# A nanobody against a Sphingobacterium response regulator

Target, a response regulator from Sphingobacterium: MKNLIIILFGKNEEILHTLQRIITGTSGWQAVIQQDLSTCKKYLSSYPVDILLLSSGLSTLEETEIMDHLSYLDHPIGLIKHYGGGSGLLKNEIYSLFPDLIPSK

Starting nanobody, numbered sequentially: QVQLQESGGGLVQAGGSLRLSCAASGTTSNTFYMGWYRQAPGKERELVAGIYAQGITNYADSVKSRFTISRDNAKNTVYLQMNSLKPEDTAVYYCAADVYSGGRERYWGQGTQVTVSS

Structure prediction before any mutation:
């Protein structure tokens, strides 16, 4: 079982909950919803996270600040910008980032 | 294991340009991010520019509009075009690669010296 922890950072609750359902439908994958910049930064600094996913509603300042925060961390975290809201593309974006997760056959 | 080989550093006059290259070799199939960091004497290593495999870039504020990062995925190589160089850009420049293979790991190059004279 491959464990994956994804932060979903955005402002649109309906989109965030839809993405969370899709992610948690895969065994071992977890999604943590964050809507506030300062708590999102704290979470990234405090817990192991594999992917930060940026969702709808973020300001340019919030995007810039969270991406700058990632570069300050001494461990690598993947980044996905998922503003189109297309839930059917989410797994493809994750697999493109981490091809090792693609199921065999 | 990923190995990184940097090239393109050197001595240049203020206002000049340099292009750094970093080629990744070894087990490179799961590299999701590559970036340039720099460290001046007596200072901490800082981000200069980074690029994700899907093309998303980020830059330090001090180099925005002057530096451009690009990536050739077929060659597993990133480039840093540095224009309008200033003496404060003088540092050792390090390439880094982030890999996901059963976990997340970062690999570092040996560094290349960039010296900008006034």
């Amino acid at each position: 079982m491959k464990n994956l922890i994804i932060i979903l950072f955005g402002k649109n609750e309906e989109i965030l909950h839809t993405l969370q359902r899709i992610i948690t439908g895969t065994s071992g994958w977890q999604a943590v919803i964050q809507q506030d910049l300062s708590t999102c930064k704290k979470y990234l600094s405090s817990y192991p996270v594999d992917i930060l996913l940026l969702s709808s509603g973020l300001s340019t300042l919030e995007e810039t600040e969270i991406m700058d925060h990632l570069s300050y961390l001494d461990h690598p975290i993947g980044l996905i910008k998922h503003y189109g809201g297309g839930s059917g593309l989410l797994k493809n974006e994750i697999y493109s980032l981490f091809p090792d997760l693609i199921p065999s056959k | 294991q990923v190995q990184l080989q940097e090239s393109g550093g050197g001595l240049v006059q203020a206002g000049g340009s340099l292009r750094l290259s970093c080629a990744a070799s070894g087990t490179t199939s799961n590299t999701f991010y590559m970036g340039w960091y720099r460290q001046a004497p007596g200072k901490e290593r800082e981000l200069v520019a980074g690029i994700y495999a899907q093309g998303i870039t980020n830059y330090a504020d001090s180099v925005k509009s002057r530096f451009t990062i690009s990536r050739d995925n077929a060659k597993n190589t990133v480039y840093l075009q540095m224009n309008s160089l200033k003496p404060e850009d003088t540092a050792v420049y390090y390439c880094a690669a982030d890999v996901y293979s059963g976990g997340r790991e970062r690999y570092w190059g040996q560094g290349t010296q960039v010296t900008v004279s006034s």

All structures and effects on binding here were computed, and none was tested experimentally.

## CDR3 and the target's Asp50 and Pro76

The first mutant put arginine in place of the nanobody's Ile56, histidine in place of Asp98 and glycine in place of Arg104. It was predicted to weaken binding greatly. The original residues had touched the target's Lys81, Pro76 and Asp50, but the mutant could not be placed reliably, and no single change could be blamed.

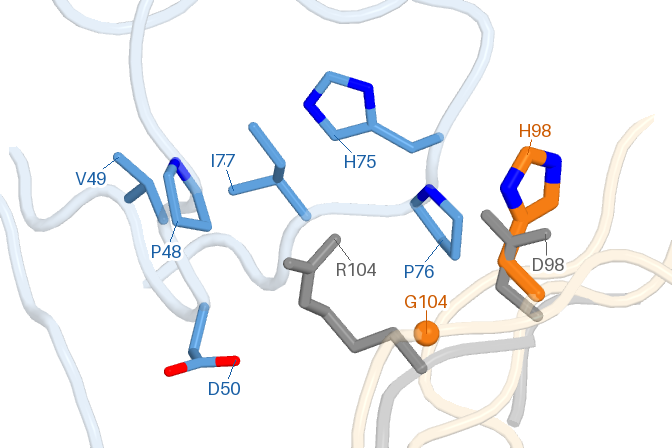
Gly104 and His98 overlaid on the earlier pose near target Asp50 and Pro76, with old side chains gray, new ones orange and the target blue. These views use one predicted model apiece and draw its polar contacts as dashes; the text counts only contacts that most of the models share.

Serine in place of Arg104 was expected to enhance affinity greatly. Arginine had formed a salt bridge with the target's Asp50 and hydrogen bonds to its Val49 and Pro76 backbone; serine simply rested against Pro76. Accommodating the long, flexible arginine may have cost more than those bonds repaid. This mutant became the running best.

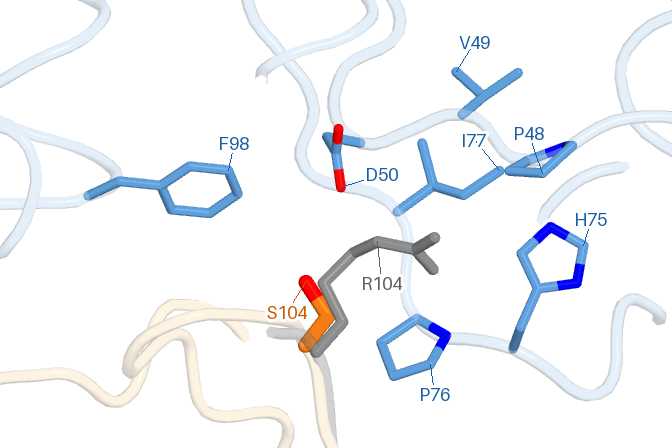
Serine replacing Arg104, beside target Val49, Asp50 and Pro76.

## CDR2 and the target's Met67 and Leu79

With leucine in place of Tyr52, phenylalanine in place of Ile56 and arginine in place of Asn58, the predicted effect was strongly negative. Tyr52 had lain against the target's Leu79, Ile56 against Met67, Leu79 and Lys81, and Asn58 had hydrogen-bonded to the Met67 backbone. No dependable pose emerged to show which change mattered.

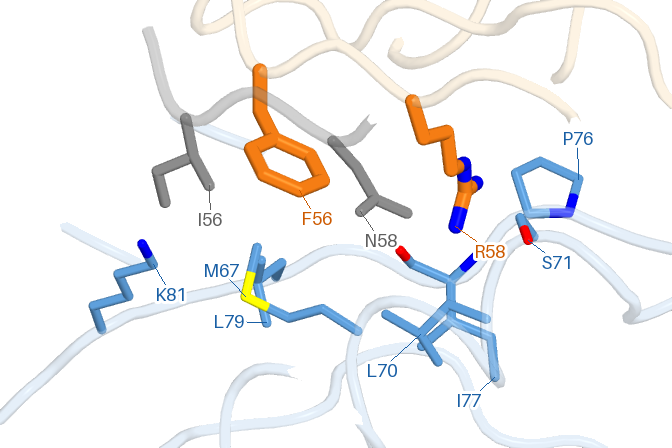
Phe56 and Arg58 replacing isoleucine and asparagine, near target Met67, Leu79 and Lys81.

Histidine in place of Tyr52, leucine in place of Ile56 and tryptophan in place of Arg106 were together predicted to weaken binding sharply. This disturbed the same hydrophobic patch, along with an arginine that had only grazed the target's Leu73 and Pro76. The complex was too uncertain to interpret.

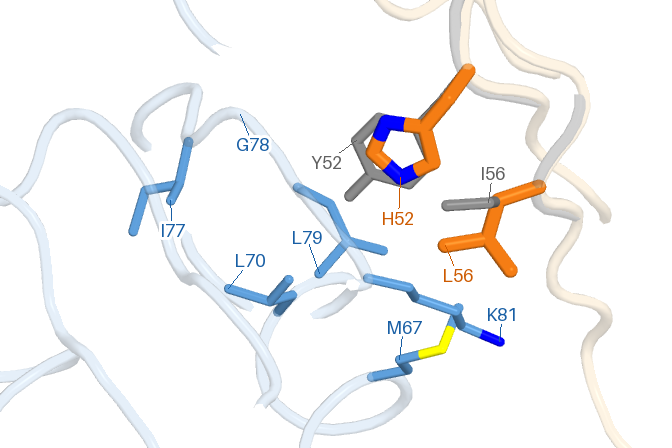
His52 and Leu56 overlaid on the earlier pose, near target Met67, Leu79 and Lys81.

## CDR1, CDR3 and the target around Phe98

The next mutant carried lysine in place of Asn30, leucine in place of Tyr100 and asparagine in place of Ser101, and was expected to reduce affinity. Leu100 kept tyrosine's contacts with the target's Phe98 and Leu101 and added Leu4, Asp50 and Ile51, while Lys30 met the target's Pro99. However, Asn101 lacked serine's hydrogen bond to the target's Asp100, and the nanobody's Phe32 left the target's Leu97. Those losses may have outweighed the gains, which included new hydrogen bonds from the nanobody's Ser29 and Ser104.

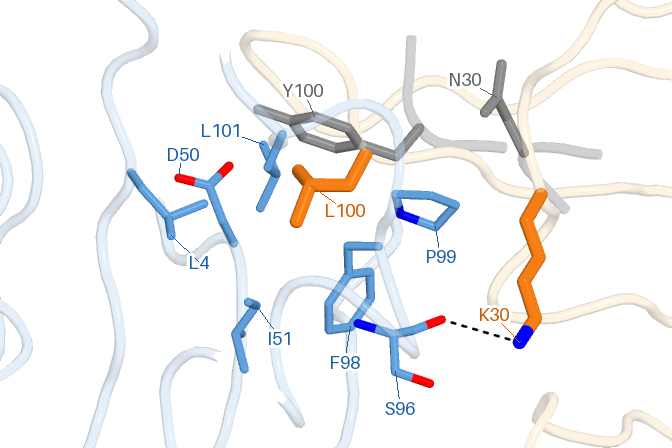
Leu100 and Lys30 replacing tyrosine and asparagine, near target Leu4, Phe98, Pro99 and Leu101.

Glutamine in place of Ser104 had a large negative predicted effect. It kept the contact with the target's Pro76 and added a hydrogen bond to Asp50. Both longer residues tried here had thus reached Asp50 and fared worse than serine, suggesting that compactness mattered more than that bond.

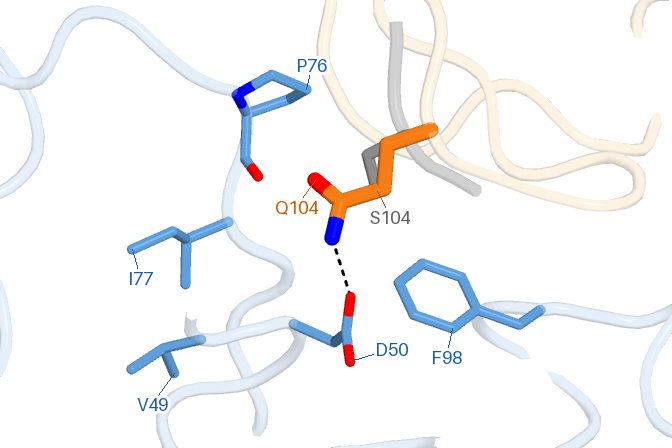
Glutamine replacing Ser104, beside target Asp50 and Pro76.

Serine in place of Tyr100 was expected to reduce affinity severely. The tyrosine ring had lain against the target's Phe98 and Leu101, and the mutant had no trustworthy pose. A small polar side chain probably could not cover that hydrophobic surface.

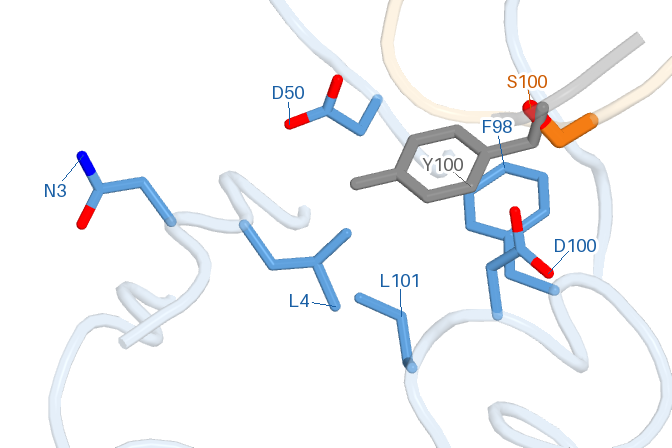
Ser100 in place of tyrosine, overlaid on the earlier pose near target Phe98 and Leu101.

## The target's Pro76 to Lys81 stretch

Valine in place of Ile56 was predicted to weaken binding. Both residues touched the target's Met67, Leu79 and Lys81, so the contacts did not explain the difference. One carbon shorter, valine may have filled the space less snugly.

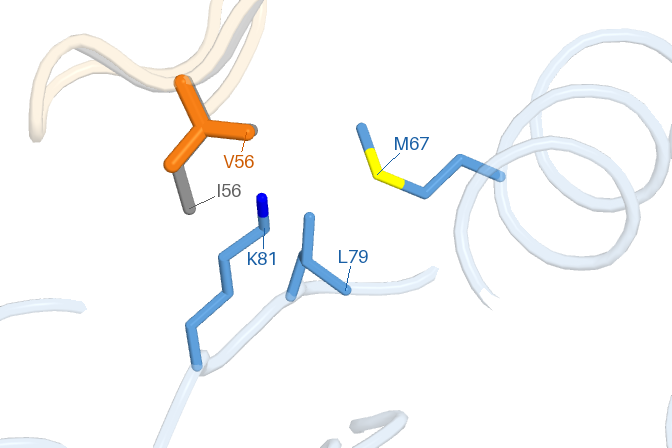
Valine replacing Ile56, among target Met67, Leu79 and Lys81.

For leucine in place of Tyr52, now on its own, the predicted effect was strongly negative. Tyrosine had leaned on the target's Leu79, whereas the mutant could not be positioned with confidence. Hydrophobicity alone seemed insufficient here, and a broad, flat ring may have been needed.

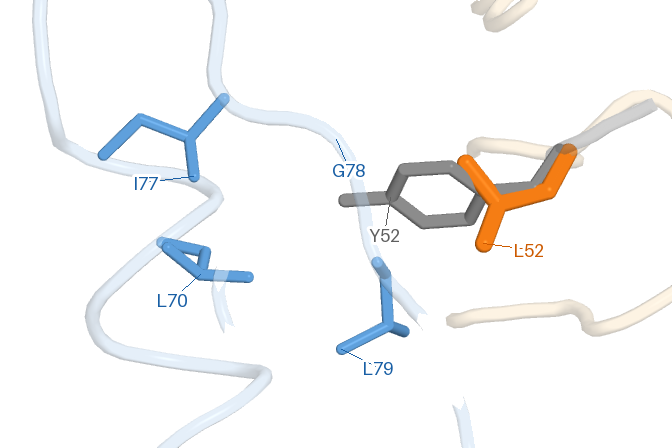
Leu52 in place of tyrosine, overlaid on the earlier pose near target Gly78 and Leu79.

Leucine in place of Phe32 was expected to reduce affinity. Phenylalanine had spanned the target's Pro76, Ile77, Gly78, Leu97 and Phe98; leucine reached only the last two. Hydrogen bonds from the nanobody's Gln54 and Ser101 also disappeared, although its Leu47 gained contact with the target's Tyr72. The ring probably helped seat the nanobody by bridging two segments of the target.

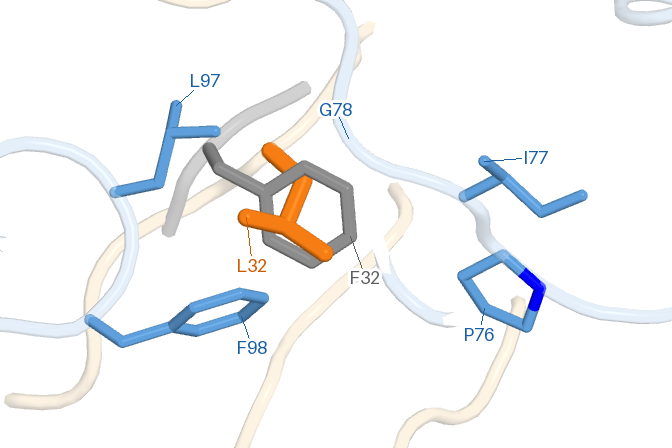
Leucine replacing Phe32, near target Pro76, Gly78, Leu97 and Phe98.

Combining phenylalanine in place of Ser29, phenylalanine in place of Tyr52 and valine in place of Ile56 was predicted to weaken binding greatly. Ser29 had merely brushed the target's Pro99, while the other two had shared Leu79. Valine had already been unfavorable alone, but without a reliable pose the contributions could not be separated.

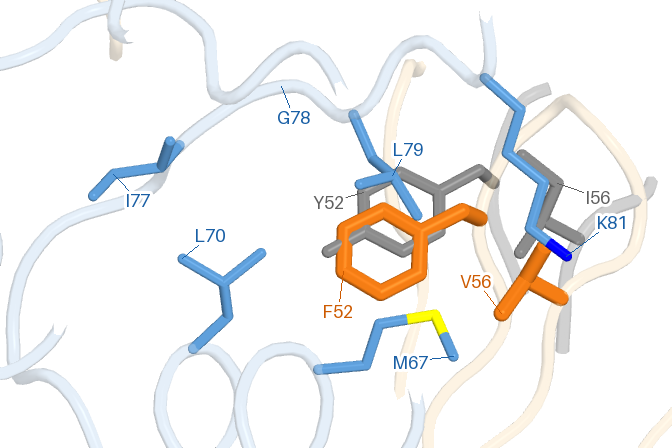
Phe52 and Val56 replacing tyrosine and isoleucine, near target Met67, Leu70 and Leu79.

Phenylalanine in place of Tyr52, by itself, was predicted to strengthen binding. The ring kept the target's Leu79 and also met Met67 and Leu70, perhaps because it settled among these nonpolar residues more easily without a hydroxyl. The nanobody's Leu47 and Asn58 gained hydrogen bonds to the target's Tyr72 and Asp68, respectively, while its Gln54 and Ser101 lost theirs. This became the running best, which suggested that the preceding mutant had suffered from its other changes or their combination.

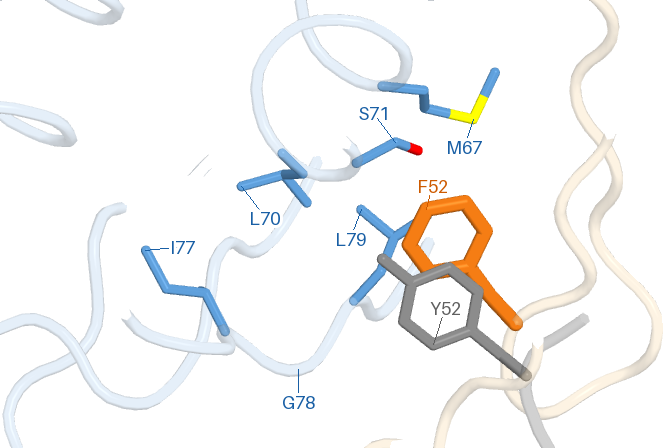
Phenylalanine replacing Tyr52, among target Met67, Leu70 and Leu79.

Tryptophan in place of Phe52, valine in place of Ala53 and asparagine in place of Gln54 together had a positive predicted effect. Tryptophan retained phenylalanine's partners, added the target's Gly78 and hydrogen-bonded to the Ile77 backbone, as its indole NH allows. Val53 pressed against the target's Leu97, which alanine had scarcely reached, and Asn54 restored a hydrogen bond to the Leu79 backbone. The nanobody's Tyr37 and Leu47 lost hydrogen bonds to the target's Ser71 and Tyr72. No change could be credited individually, and all three were carried into the running best.

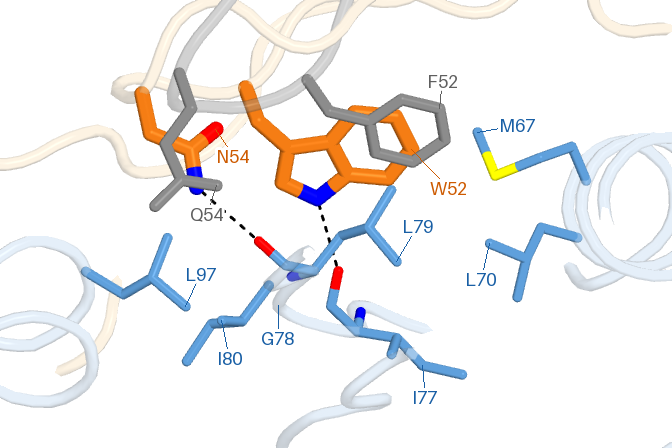
Trp52 and Asn54 replacing phenylalanine and glutamine, near target Met67, Ile77, Gly78 and Leu79.

## The target's Leu4, Leu97 and Asp68

Tryptophan in place of Tyr100 was expected to leave affinity about the same. It kept tyrosine's contacts with the target's Leu4, Phe98 and Leu101, added Lys2 and Asp100, and hydrogen-bonded to Asp50. Tyrosine perhaps already covered the useful surface, and it stayed in the running best.

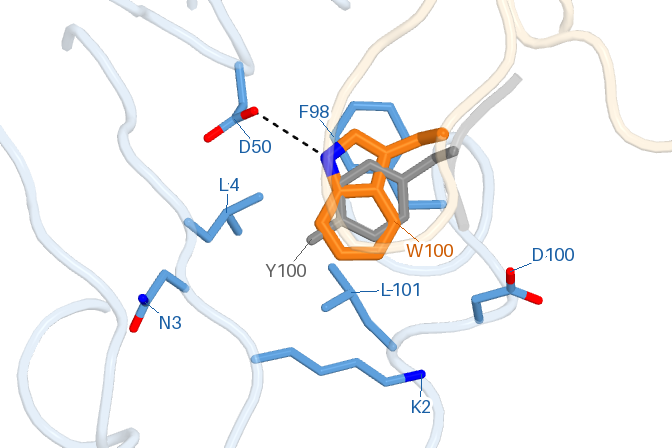
Tryptophan replacing Tyr100, near target Leu4, Asp50, Phe98 and Leu101.

A mutant with alanine in place of Val53, threonine in place of Asn54 and histidine in place of Asn58 was predicted to weaken binding substantially. Ala53 lost the target's Leu97, which Thr54 touched instead, without asparagine's hydrogen bond to the Leu79 backbone. His58 exchanged a hydrogen bond to the target's Met67 backbone for one to Asp68. Losing both backbone bonds was a plausible cause, though neither change was tested alone.

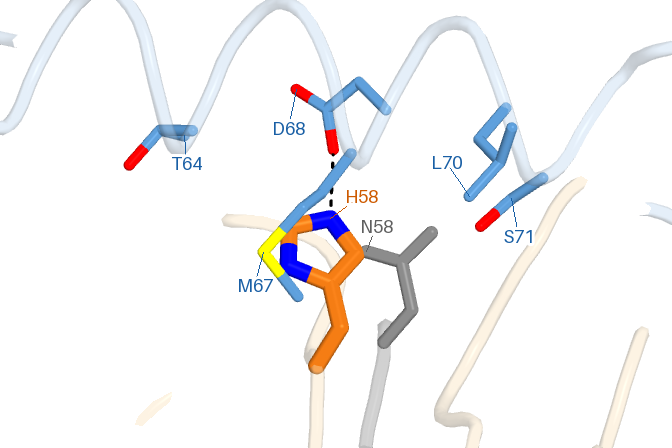
Histidine replacing Asn58, beside target Met67 and Asp68.

Phenylalanine in place of Tyr100, isoleucine in place of Ser101 and leucine in place of Arg106 were expected to reduce affinity greatly. Tyr100 had covered the target's Leu4, Phe98 and Leu101, Ser101 had skimmed its Asp100, and Arg106 had rested on Pro76. All three changes removed polar groups, but the pose was too uncertain to establish a cause.

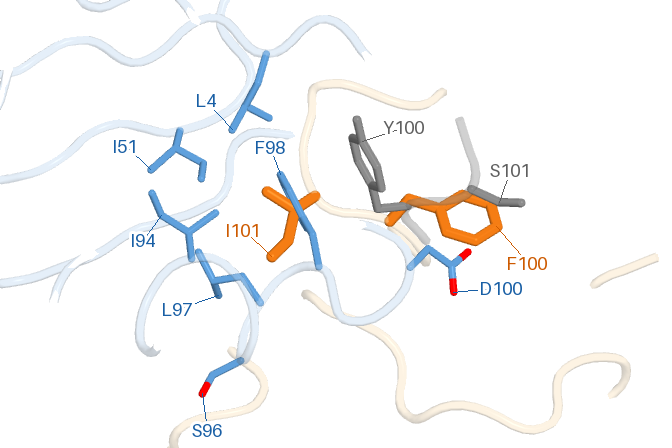
Phe100 and Ile101 in place of tyrosine and serine, overlaid on the earlier pose near target Leu4, Phe98 and Asp100.

## The interface as a whole

The best design overall carried Trp52, Val53, Asn54 and Ser104. Its interface was modelled with confidence, and it was predicted to bind far more strongly than the starting nanobody.

Final sequence: QVQLQESGGGLVQAGGSLRLSCAASGTTSNTFYMGWYRQAPGKERELVAGIWVNGITNYADSVKSRFTISRDNAKNTVYLQMNSLKPEDTAVYYCAADVYSGGSERYWGQGTQVTVSS

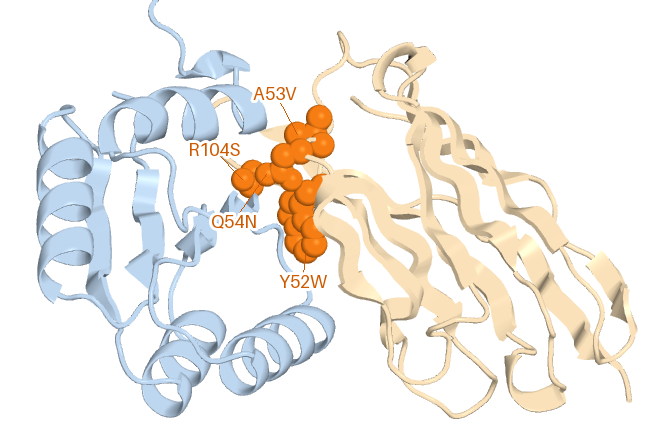
The final complex, with the target pale blue, the nanobody pale orange and side chains that differ from the start as orange spheres.

The predictions favored aromatic rings at three nanobody positions: phenylalanine at 32, bridging the target's Pro76 to Gly78 stretch and Leu97 and Phe98; tryptophan or phenylalanine at 52, against the target's Met67, Leu70 and Leu79; and tyrosine or tryptophan at 100, over the target's Leu4, Phe98 and Leu101. They also favored isoleucine at 56 beside the target's Leu79 and Lys81, and a compact serine at 104 against its Pro76. Val53 and the backbone-bonding Asn54 and Asn58 belonged to the preferred arrangement, but were supported only by combined changes.

The predictions argued against leucine at 32 or 52, serine at 100, valine at 56 and long polar side chains at 104. Added hydrogen bonds to the target's Asp50 brought no predicted gain, and covering its hydrophobic patches while pairing with nearby backbone appeared to matter more.